Scientist: The target is acetolactate synthase from Jannaschia.

Target sequence: MIRVAALLLAVATPVVAQETIPSGQALVLWEVMWERIEGGGTQAVLRFIAPGVAREGGTVGPEAALTDLDWLCATHAVPLSRLPAARADSVVITMMDRPVPRGVTDPDATQYFGLYTIENGECSPEDY

Starting nanobody sequence: QVQLQESGGGLVQPGGSLRLSCAASGSIFMIIGMGWYRQTPGNQRELVATINSFGRIKYADSLKGRFTISRENAENTVYLQMNSLKPEDTAIYYCKYLLILPDGLAPRYWGQGTQVTVSS

The predicted pose of the binder on its target:
Amino acid sequence: MIRVAALLLAVATPVVAQETIPSGQALVLWEVMWERIEGGGTQAVLRFIAPGVAREGGTVGPEAALTDLDWLCATHAVPLSRLPAARADSVVITMMDRPVPRGVTDPDATQYFGLYTIENGECSPEDY
Amino acid sequence: QVQLQESGGGLVQPGGSLRLSCAASGSIFMIIGMGWYRQTPGNQRELVATINSFGRIKYADSLKGRFTISRENAENTVYLQMNSLKPEDTAIYYCKYLLILPDGLAPRYWGQGTQVTVSS
């Protein structure tokens, strides 16, 4: 009586290179906060340090920065929103060329902001 | 807190014109964009026009050519020039500001609304 054993080989798929931010700039998520806002539930704010947006010495202009904001919403805010304890009604993505504490005005700092809601797992910019 | 002051609504005959204005005051870090919406009873608010901090303008398709949005940056004011008004333009008009507060939050600020009535 001959028994044939089938050997199932698990094929490890190669790790696909992670999609990079459209501008190619370096950035670091510096702060995340959730706060109730007037007239609109809970807002999540994701604050990034992005030296490349600096007015002097930076390589990322306004149009590229706005494109990067959309990418950051899709790559950081959408996954975060899937966690029940982290869900928010709207999202602000902030990029700063240097650390700017909340409530502090720094006229030398460059900041860009993107405002979003998340609908069906996709970022919807409040597009003005 | 931020306050929106709307003005310019009222009663007008068909074919007439009105100019709405909306000024924002209070503690504001940055204005991202400004816009106008309108609402009739039993319906959702609908877009009329928006203008952002880079000068990008959008209009509702049905209103193209009759309405013009503009802004005055020095006074944080947005305008809506409404020409060739029709009875179907009768609605409550709301301004909306998208702005960043000094604490980094971006609440949605709506005006109280101003009535526009186009009598046939």
């Amino acid at each position: 009586m001959i028994r044939v054993a089938a050997l199932l080989l698990a094929v490890a798929t190669p790790v696909v290179a992670q999609e990079t931010i459209p501008s190619g700039q370096a950035l670091v998520l510096w702060e995340v906060m959730w706060e109730r806002i007037e007239g609109g539930g809970t807002q999540a704010v994701l604050r990034f340090i992005a030296p490349g947006v600096a007015r002097e010495g930076g390589t990322v202009g306004p149009e590229a920065a706005l494109t990067d904001l959309d990418w950051l919403c899709a790559t950081h805010a959408v996954p975060l929103s899937r966690l029940p304890a982290a869900r928010a009604d709207s999202v602000v993505i902030t990029m700063m060329d240097r650390p700017v504490p909340r409530g502090v005005t720094d006229p030398d700092a460059t900041q860009y902001f993107g405002l979003y809601t998340i609908e069906n797992g996709e970022c919807s910019p409040e597009d003005y | 807190q931020v306050q929106l002051q709307e003005s310019g609504g009222g009663l007008v005959q068909p074919g007439g014109s009105l100019r709405l204005s909306c000024a924002a005051s209070g503690s504001i870090f940055m204005i991202i964009g400004m816009g106008w919406y309108r609402q009739t009873p039993g319906n959702q608010r609908e877009l009329v026009a928006t203008i952002n901090s880079f000068g990008r303008i959008k209009y509702a398709d049905s209103l193209k050519g009759r309405f013009t949005i503009s802004r005055e940056n020095a006074e944080n004011t947005v305008y809506l020039q409404m020409n060739s008004l029709k009875p179907e333009d009768t609605a409550i008009y709301y301004c909306k500001y998208l702005l960043i507060l000094p604490d980094g939050l971006a609440p949605r600020y709506w005006g109280q609304g101003t009535q526009v009535t186009v009598s046939s």

Colleague: All structures and binding effects here are predicted by computation, not measured in a laboratory.

Scientist: Numbering each chain sequentially, what does p.Gly104Thr in the binder's CDR3 do?

Colleague: Predicted affinity falls. Neither the starting design, our baseline, nor the mutant has a reliable placement on the target, so contacts offer no explanation. Threonine may restrict a loop that needs glycine's flexibility.

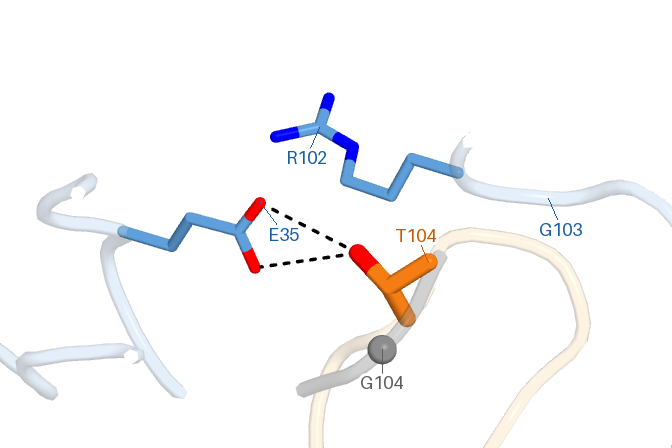
Close-up of p.Gly104Thr with target Glu35, Arg102 and Gly103, showing the old side chain in gray, the new in orange and target residues in blue. The close-ups each come from a single predicted structure, whose polar contacts are dashed; the description keeps to bonds found in a majority of the models.

Scientist: And p.Leu105Ala, next door?

Colleague: It is predicted to impair binding. The complex remains uncertain, but alanine removes most of a hydrophobic side chain, which may be the cost.

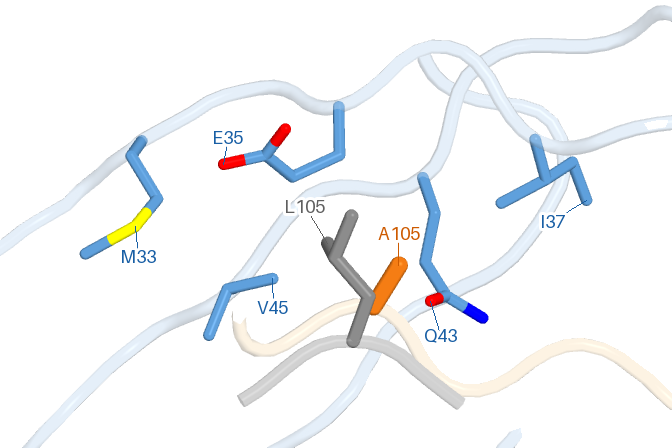
Close-up of p.Leu105Ala with target Glu35, Ile37 and Gln43.

Scientist: What about p.Ala106Arg, also in CDR3?

Colleague: Computed binding goes down. A small side chain becomes long and positively charged, though without a dependable pose I can't say whether size or charge matters.

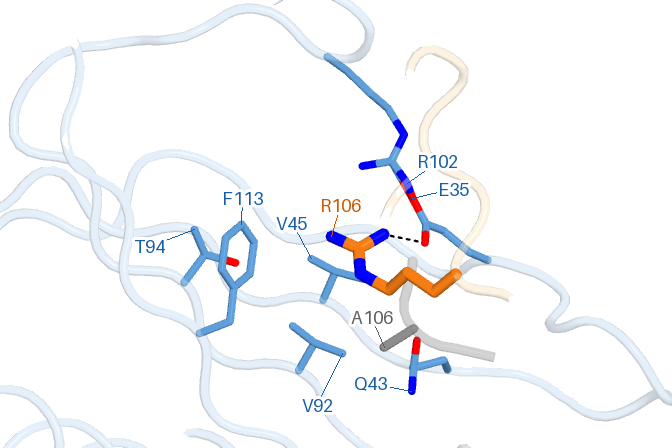
Close-up of p.Ala106Arg with target Gln43, Val45 and Phe113.

Scientist: How does p.Gly33Ala in CDR1 fare?

Colleague: Predicted affinity is essentially unchanged. The extra methyl group leaves the docking unresolved, and the baseline keeps glycine.

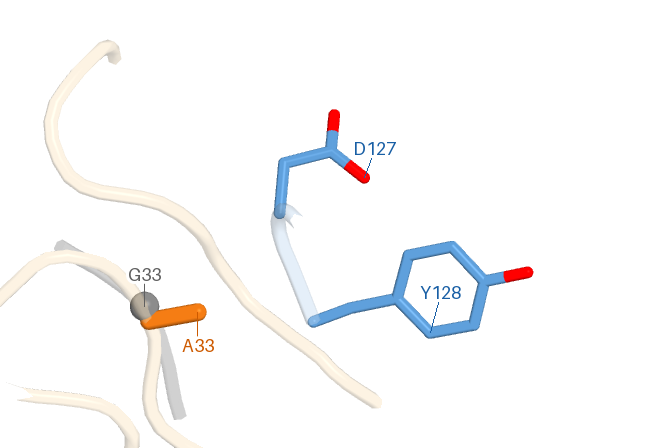
Close-up of p.Gly33Ala with target Asp127 and Tyr128.

Scientist: Back in CDR3, what happens with p.Asp103Tyr?

Colleague: Predicted affinity falls. An aromatic ring replaces a short acidic group of the kind that often supports turns, but neither model is firm enough to show the cause.

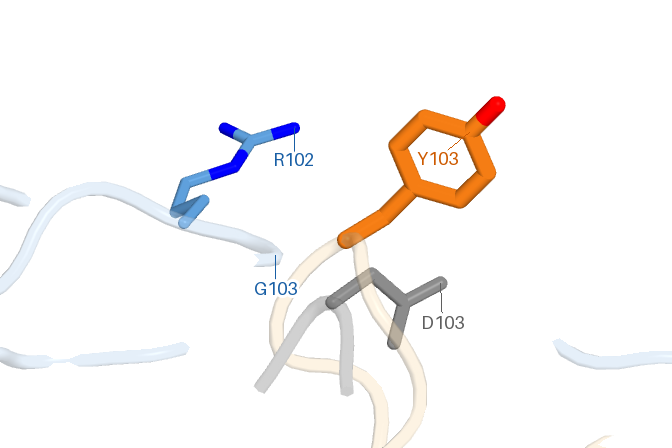
Close-up of p.Asp103Tyr with target Arg102 and Gly103.

Scientist: And p.Tyr109His, at the end of that loop?

Colleague: That is predicted to impair binding. Histidine offers a smaller, more polar ring, and there are no trustworthy contacts to compare.

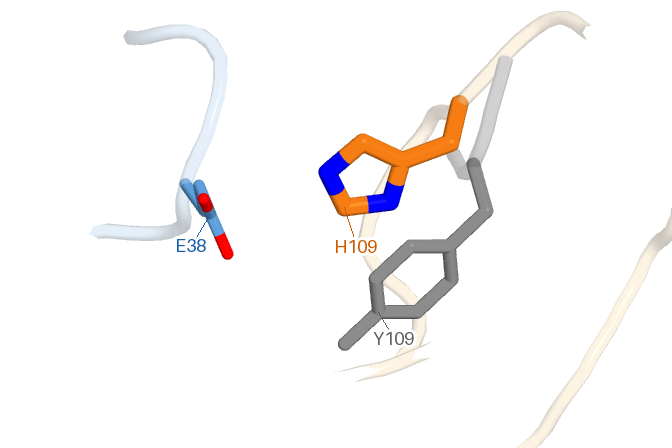
Close-up of p.Tyr109His with target Glu38.

Scientist: What does p.Lys96Gly do at the base of CDR3?

Colleague: Computed binding goes down. Losing the whole side chain could loosen the loop's footing, although that is conjecture while the binder's position is unsettled.

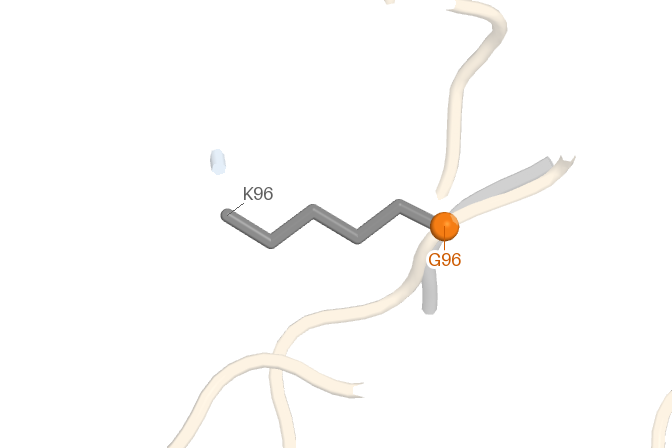
Close-up of p.Lys96Gly with the old binder overlaid on the new pose and no target residue near enough to draw.

Scientist: What about p.Asn52Leu in CDR2?

Colleague: Predicted affinity falls. Leucine is similar in size but lacks asparagine's hydrogen-bonding amide. With the interface still undefined, I can't tie the loss to a target residue.

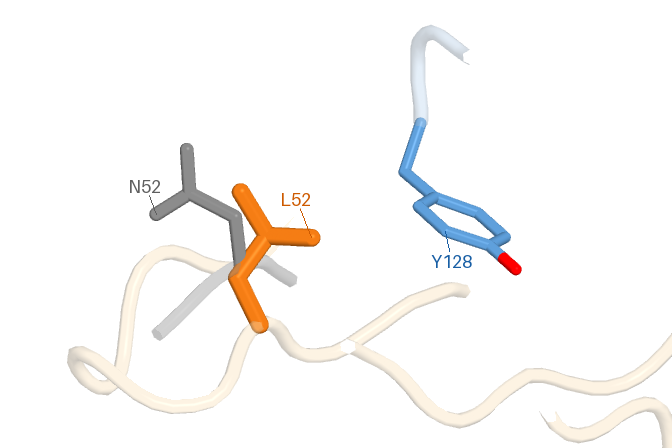
Close-up of p.Asn52Leu with target Tyr128.

Scientist: How does p.Leu105Pro in CDR3 compare with the baseline?

Colleague: It is predicted to impair binding, again without a credible pose. Proline constrains the backbone and, like alanine, lacks leucine's reach, so both losses may reflect missing hydrophobic bulk.

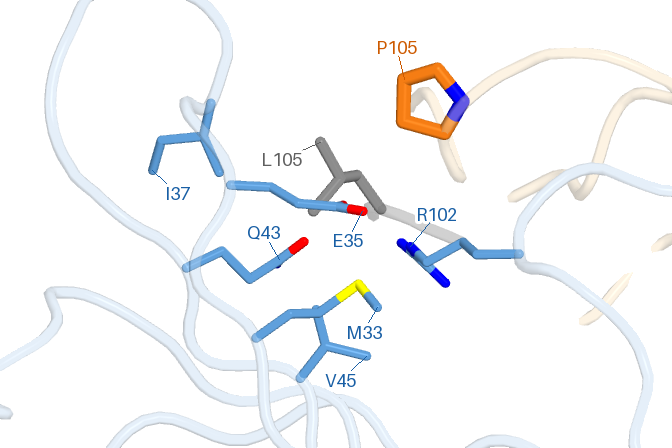
Close-up of p.Leu105Pro with target Glu35, Ile37 and Gln43.

Scientist: And p.Ser53Arg in CDR2?

Colleague: Predicted affinity rises, and this mutant becomes the baseline. The binder now takes up a definable position, yet its Arg53 has no consistent partner on the target. Added positive charge might suit this acidic target, but no direct contact accounts for the gain.

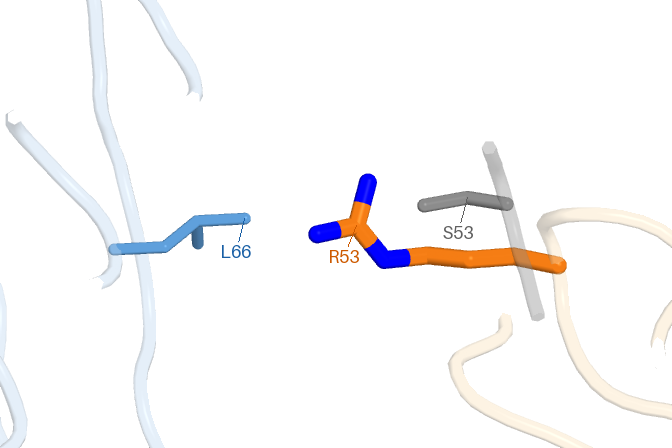
Close-up of p.Ser53Arg with target Leu66.

Scientist: With Arg53 carried forward, what does p.Leu98Gln in CDR3 do?

Colleague: Computed binding goes down. In the baseline, binder Leu98 rests against target Glu126 and Tyr128; with glutamine, the placement becomes uncertain again. A polar amide probably substitutes poorly for a hydrocarbon against that tyrosine.

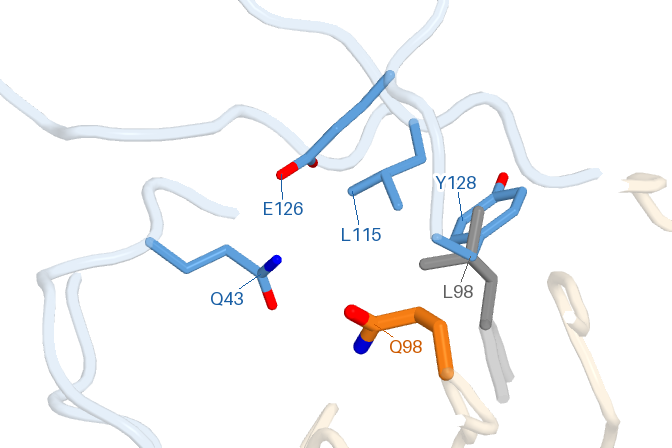
Close-up of p.Leu98Gln with target Leu115, Glu126 and Tyr128.

Scientist: What about p.Leu105Glu in the same loop?

Colleague: Predicted affinity falls sharply. Binder Leu105 lies against target Glu35 and Ile37, whereas the mutant has no reliable pose. Glutamate would put a negative charge beside an acid and a hydrophobic residue. Together with alanine and proline, this suggests the position needs a sizeable nonpolar side chain.

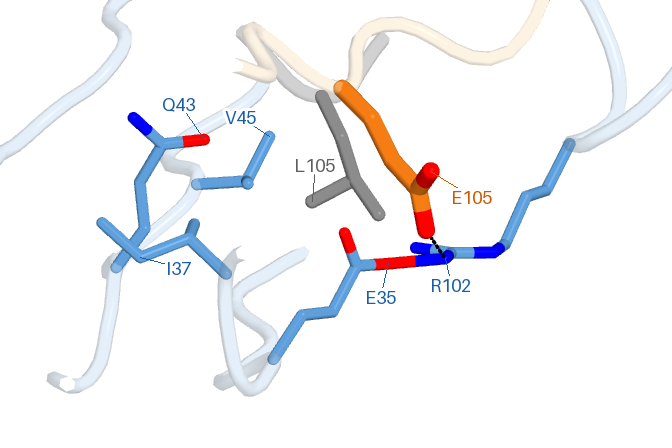
Close-up of p.Leu105Glu with target Glu35, Ile37 and Gln43.

Scientist: And p.Leu98Pro?

Colleague: It is predicted to impair binding severely. The leucine's packing against target Glu126 and Tyr128 gives way to an ill-defined complex. Like glutamine, proline gives up leucine's branched hydrocarbon, and it also removes a backbone hydrogen-bond donor, which may explain the larger drop.

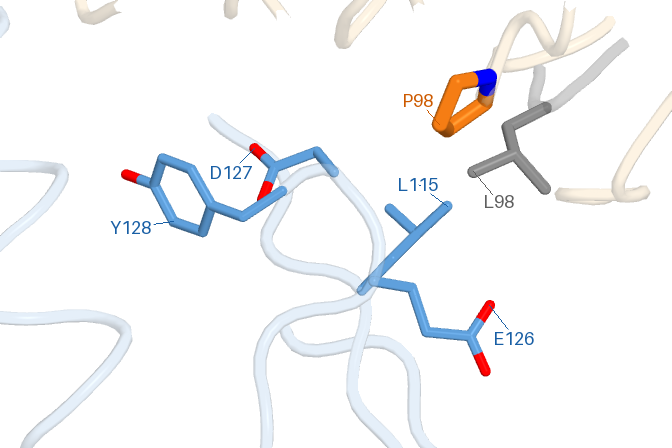
Close-up of p.Leu98Pro with target Leu115, Glu126 and Tyr128.

Scientist: How does p.Arg108Lys in CDR3 fare?

Colleague: Computed binding holds about level. Binder Arg108 both leans on target Glu126 and forms a salt bridge with it; lysine keeps just the bridge. The charge pairing appears to matter more than the packing. The baseline retains arginine.

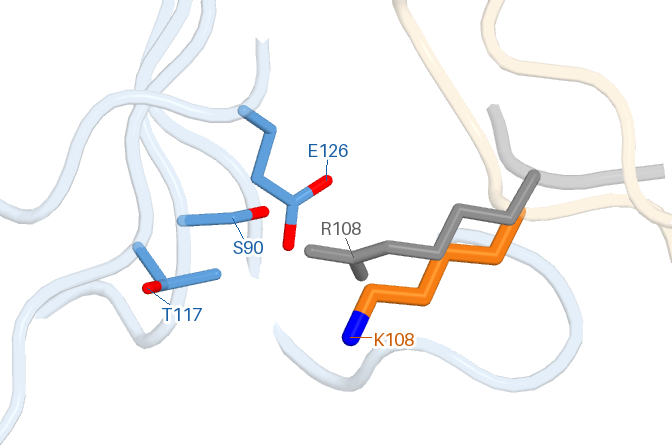
Close-up of p.Arg108Lys with target Ser90, Thr117 and Glu126.

Scientist: What happens with p.Thr50Tyr in CDR2?

Colleague: Predicted affinity rises substantially, making this the new baseline. Both threonine and tyrosine touch target Tyr128, but an aromatic ring plausibly offers it a broader surface.

Scientist: Does the rest of the interface respond?

Colleague: Yes. Binder Ile32 now meets target Asp127, while binder Arg53 and Lys96 gain hydrogen bonds to the backbones of target Phe113 and Tyr128, respectively. Binder Asn52 loses its packing with that tyrosine, and binder Arg56 its hydrogen bond to the tyrosine's backbone. The benefit may come from this rearrangement as well as from the ring.

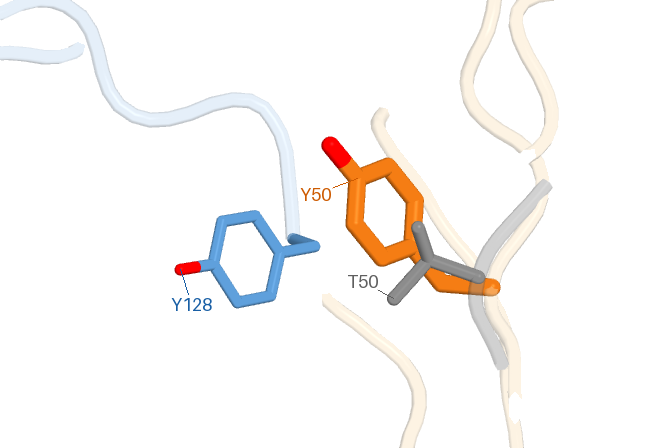
Close-up of p.Thr50Tyr with target Tyr128.

Scientist: With Arg53 and Tyr50 in place, what about p.Phe29Leu in CDR1?

Colleague: It is predicted to improve binding and joins the baseline. Binder Phe29 touches target Gln111 and Phe113, whereas leucine touches only Phe113. Binder Tyr109 also loses contact with target Glu38. Those losses don't explain a gain, though a smaller side chain may be easier to accommodate.

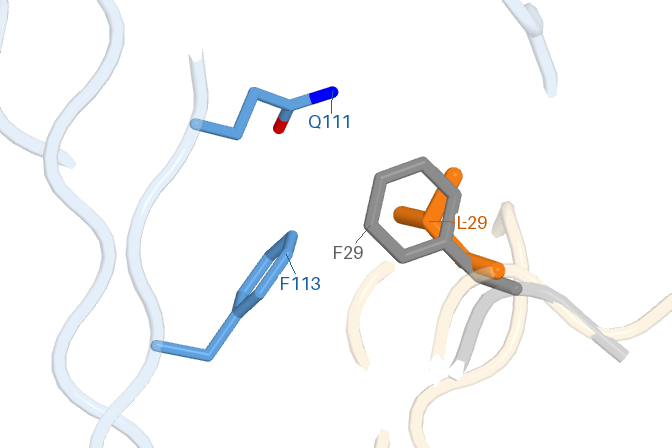
Close-up of p.Phe29Leu with target Gln111 and Phe113.

Scientist: And p.Leu29Ser at that same position?

Colleague: Predicted affinity hardly moves, so leucine stays. Serine still sits against target Phe113, while binder Leu98 loses a contact with target Asp127. Since a small polar residue does about as well, leucine's advantage over phenylalanine probably reflects shedding the ring more than any special hydrophobic fit.

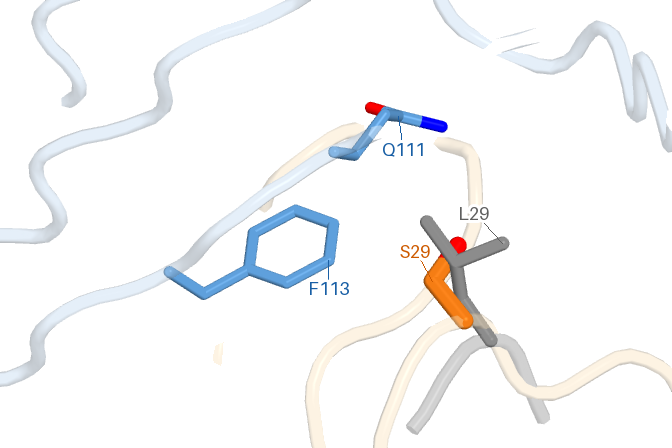
Close-up of p.Leu29Ser with target Gln111 and Phe113.

Scientist: What does p.Pro102Leu in CDR3 do?

Colleague: Computed binding stays about the same, and the baseline keeps proline. Either residue nestles against target Gly103 and forms a backbone-to-backbone hydrogen bond with it, which may explain the tolerance. Elsewhere, binder Arg53 gains a salt bridge to target Asp127, while binder Tyr50 and Leu98 lose contact with that aspartate, changes that may offset each other.

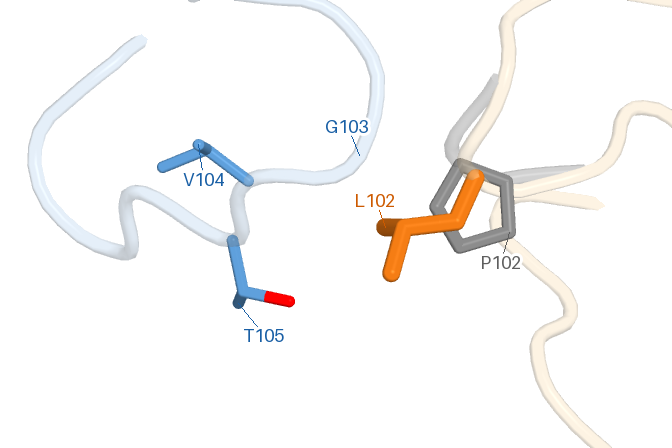
Close-up of p.Pro102Leu with target Gly103, Val104 and Thr105.

Scientist: Which design comes out best overall?

Colleague: The one carrying p.Phe29Leu + p.Thr50Tyr + p.Ser53Arg. Its predicted affinity is far above the starting design's, and its interface is modelled with confidence.

Final sequence: QVQLQESGGGLVQPGGSLRLSCAASGSILMIIGMGWYRQTPGNQRELVAYINRFGRIKYADSLKGRFTISRENAENTVYLQMNSLKPEDTAIYYCKYLLILPDGLAPRYWGQGTQVTVSS

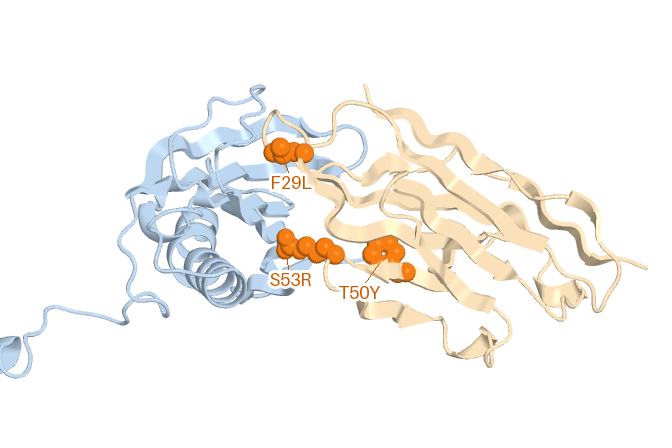
The whole final complex, with the target in pale blue, the binder in pale orange and side chains that differ from the start as orange spheres.

Scientist: So what does this target want from a binder?

Colleague: The predictions favor covering the end of the target chain, Glu126 to Tyr128, with an aromatic residue at binder position 50 and leucine at 98, which also reaches target Leu115. They favor a positive charge at binder position 108, arginine or lysine, opposite target Glu126. Leucine is preferred at binder position 105, against Glu35, Ile37 and Gln43 on the target's strands.

Target Phe113 is another hub, contacted by binder Leu29, Met30 and Ile100, with binder Arg53 hydrogen-bonding to its backbone. Arginine is favored over serine at 53, and leucine or serine over phenylalanine at 29. Binder Pro102, Asp103 and Ala106 add backbone hydrogen bonds to target Gly103, Arg102 and Gln43, respectively, with leucine also tolerated at binder position 102.

Scientist: And what should a binder avoid?

Colleague: The predictions weigh most heavily against proline at binder position 98 and glutamate at 105, and also against glutamine at 98 and alanine or proline at 105. With less structural support, they favor leaving binder Asn52, Lys96, Asp103, Gly104, Ala106 and Tyr109 alone, though each judgment rests on a single replacement in an uncertain complex.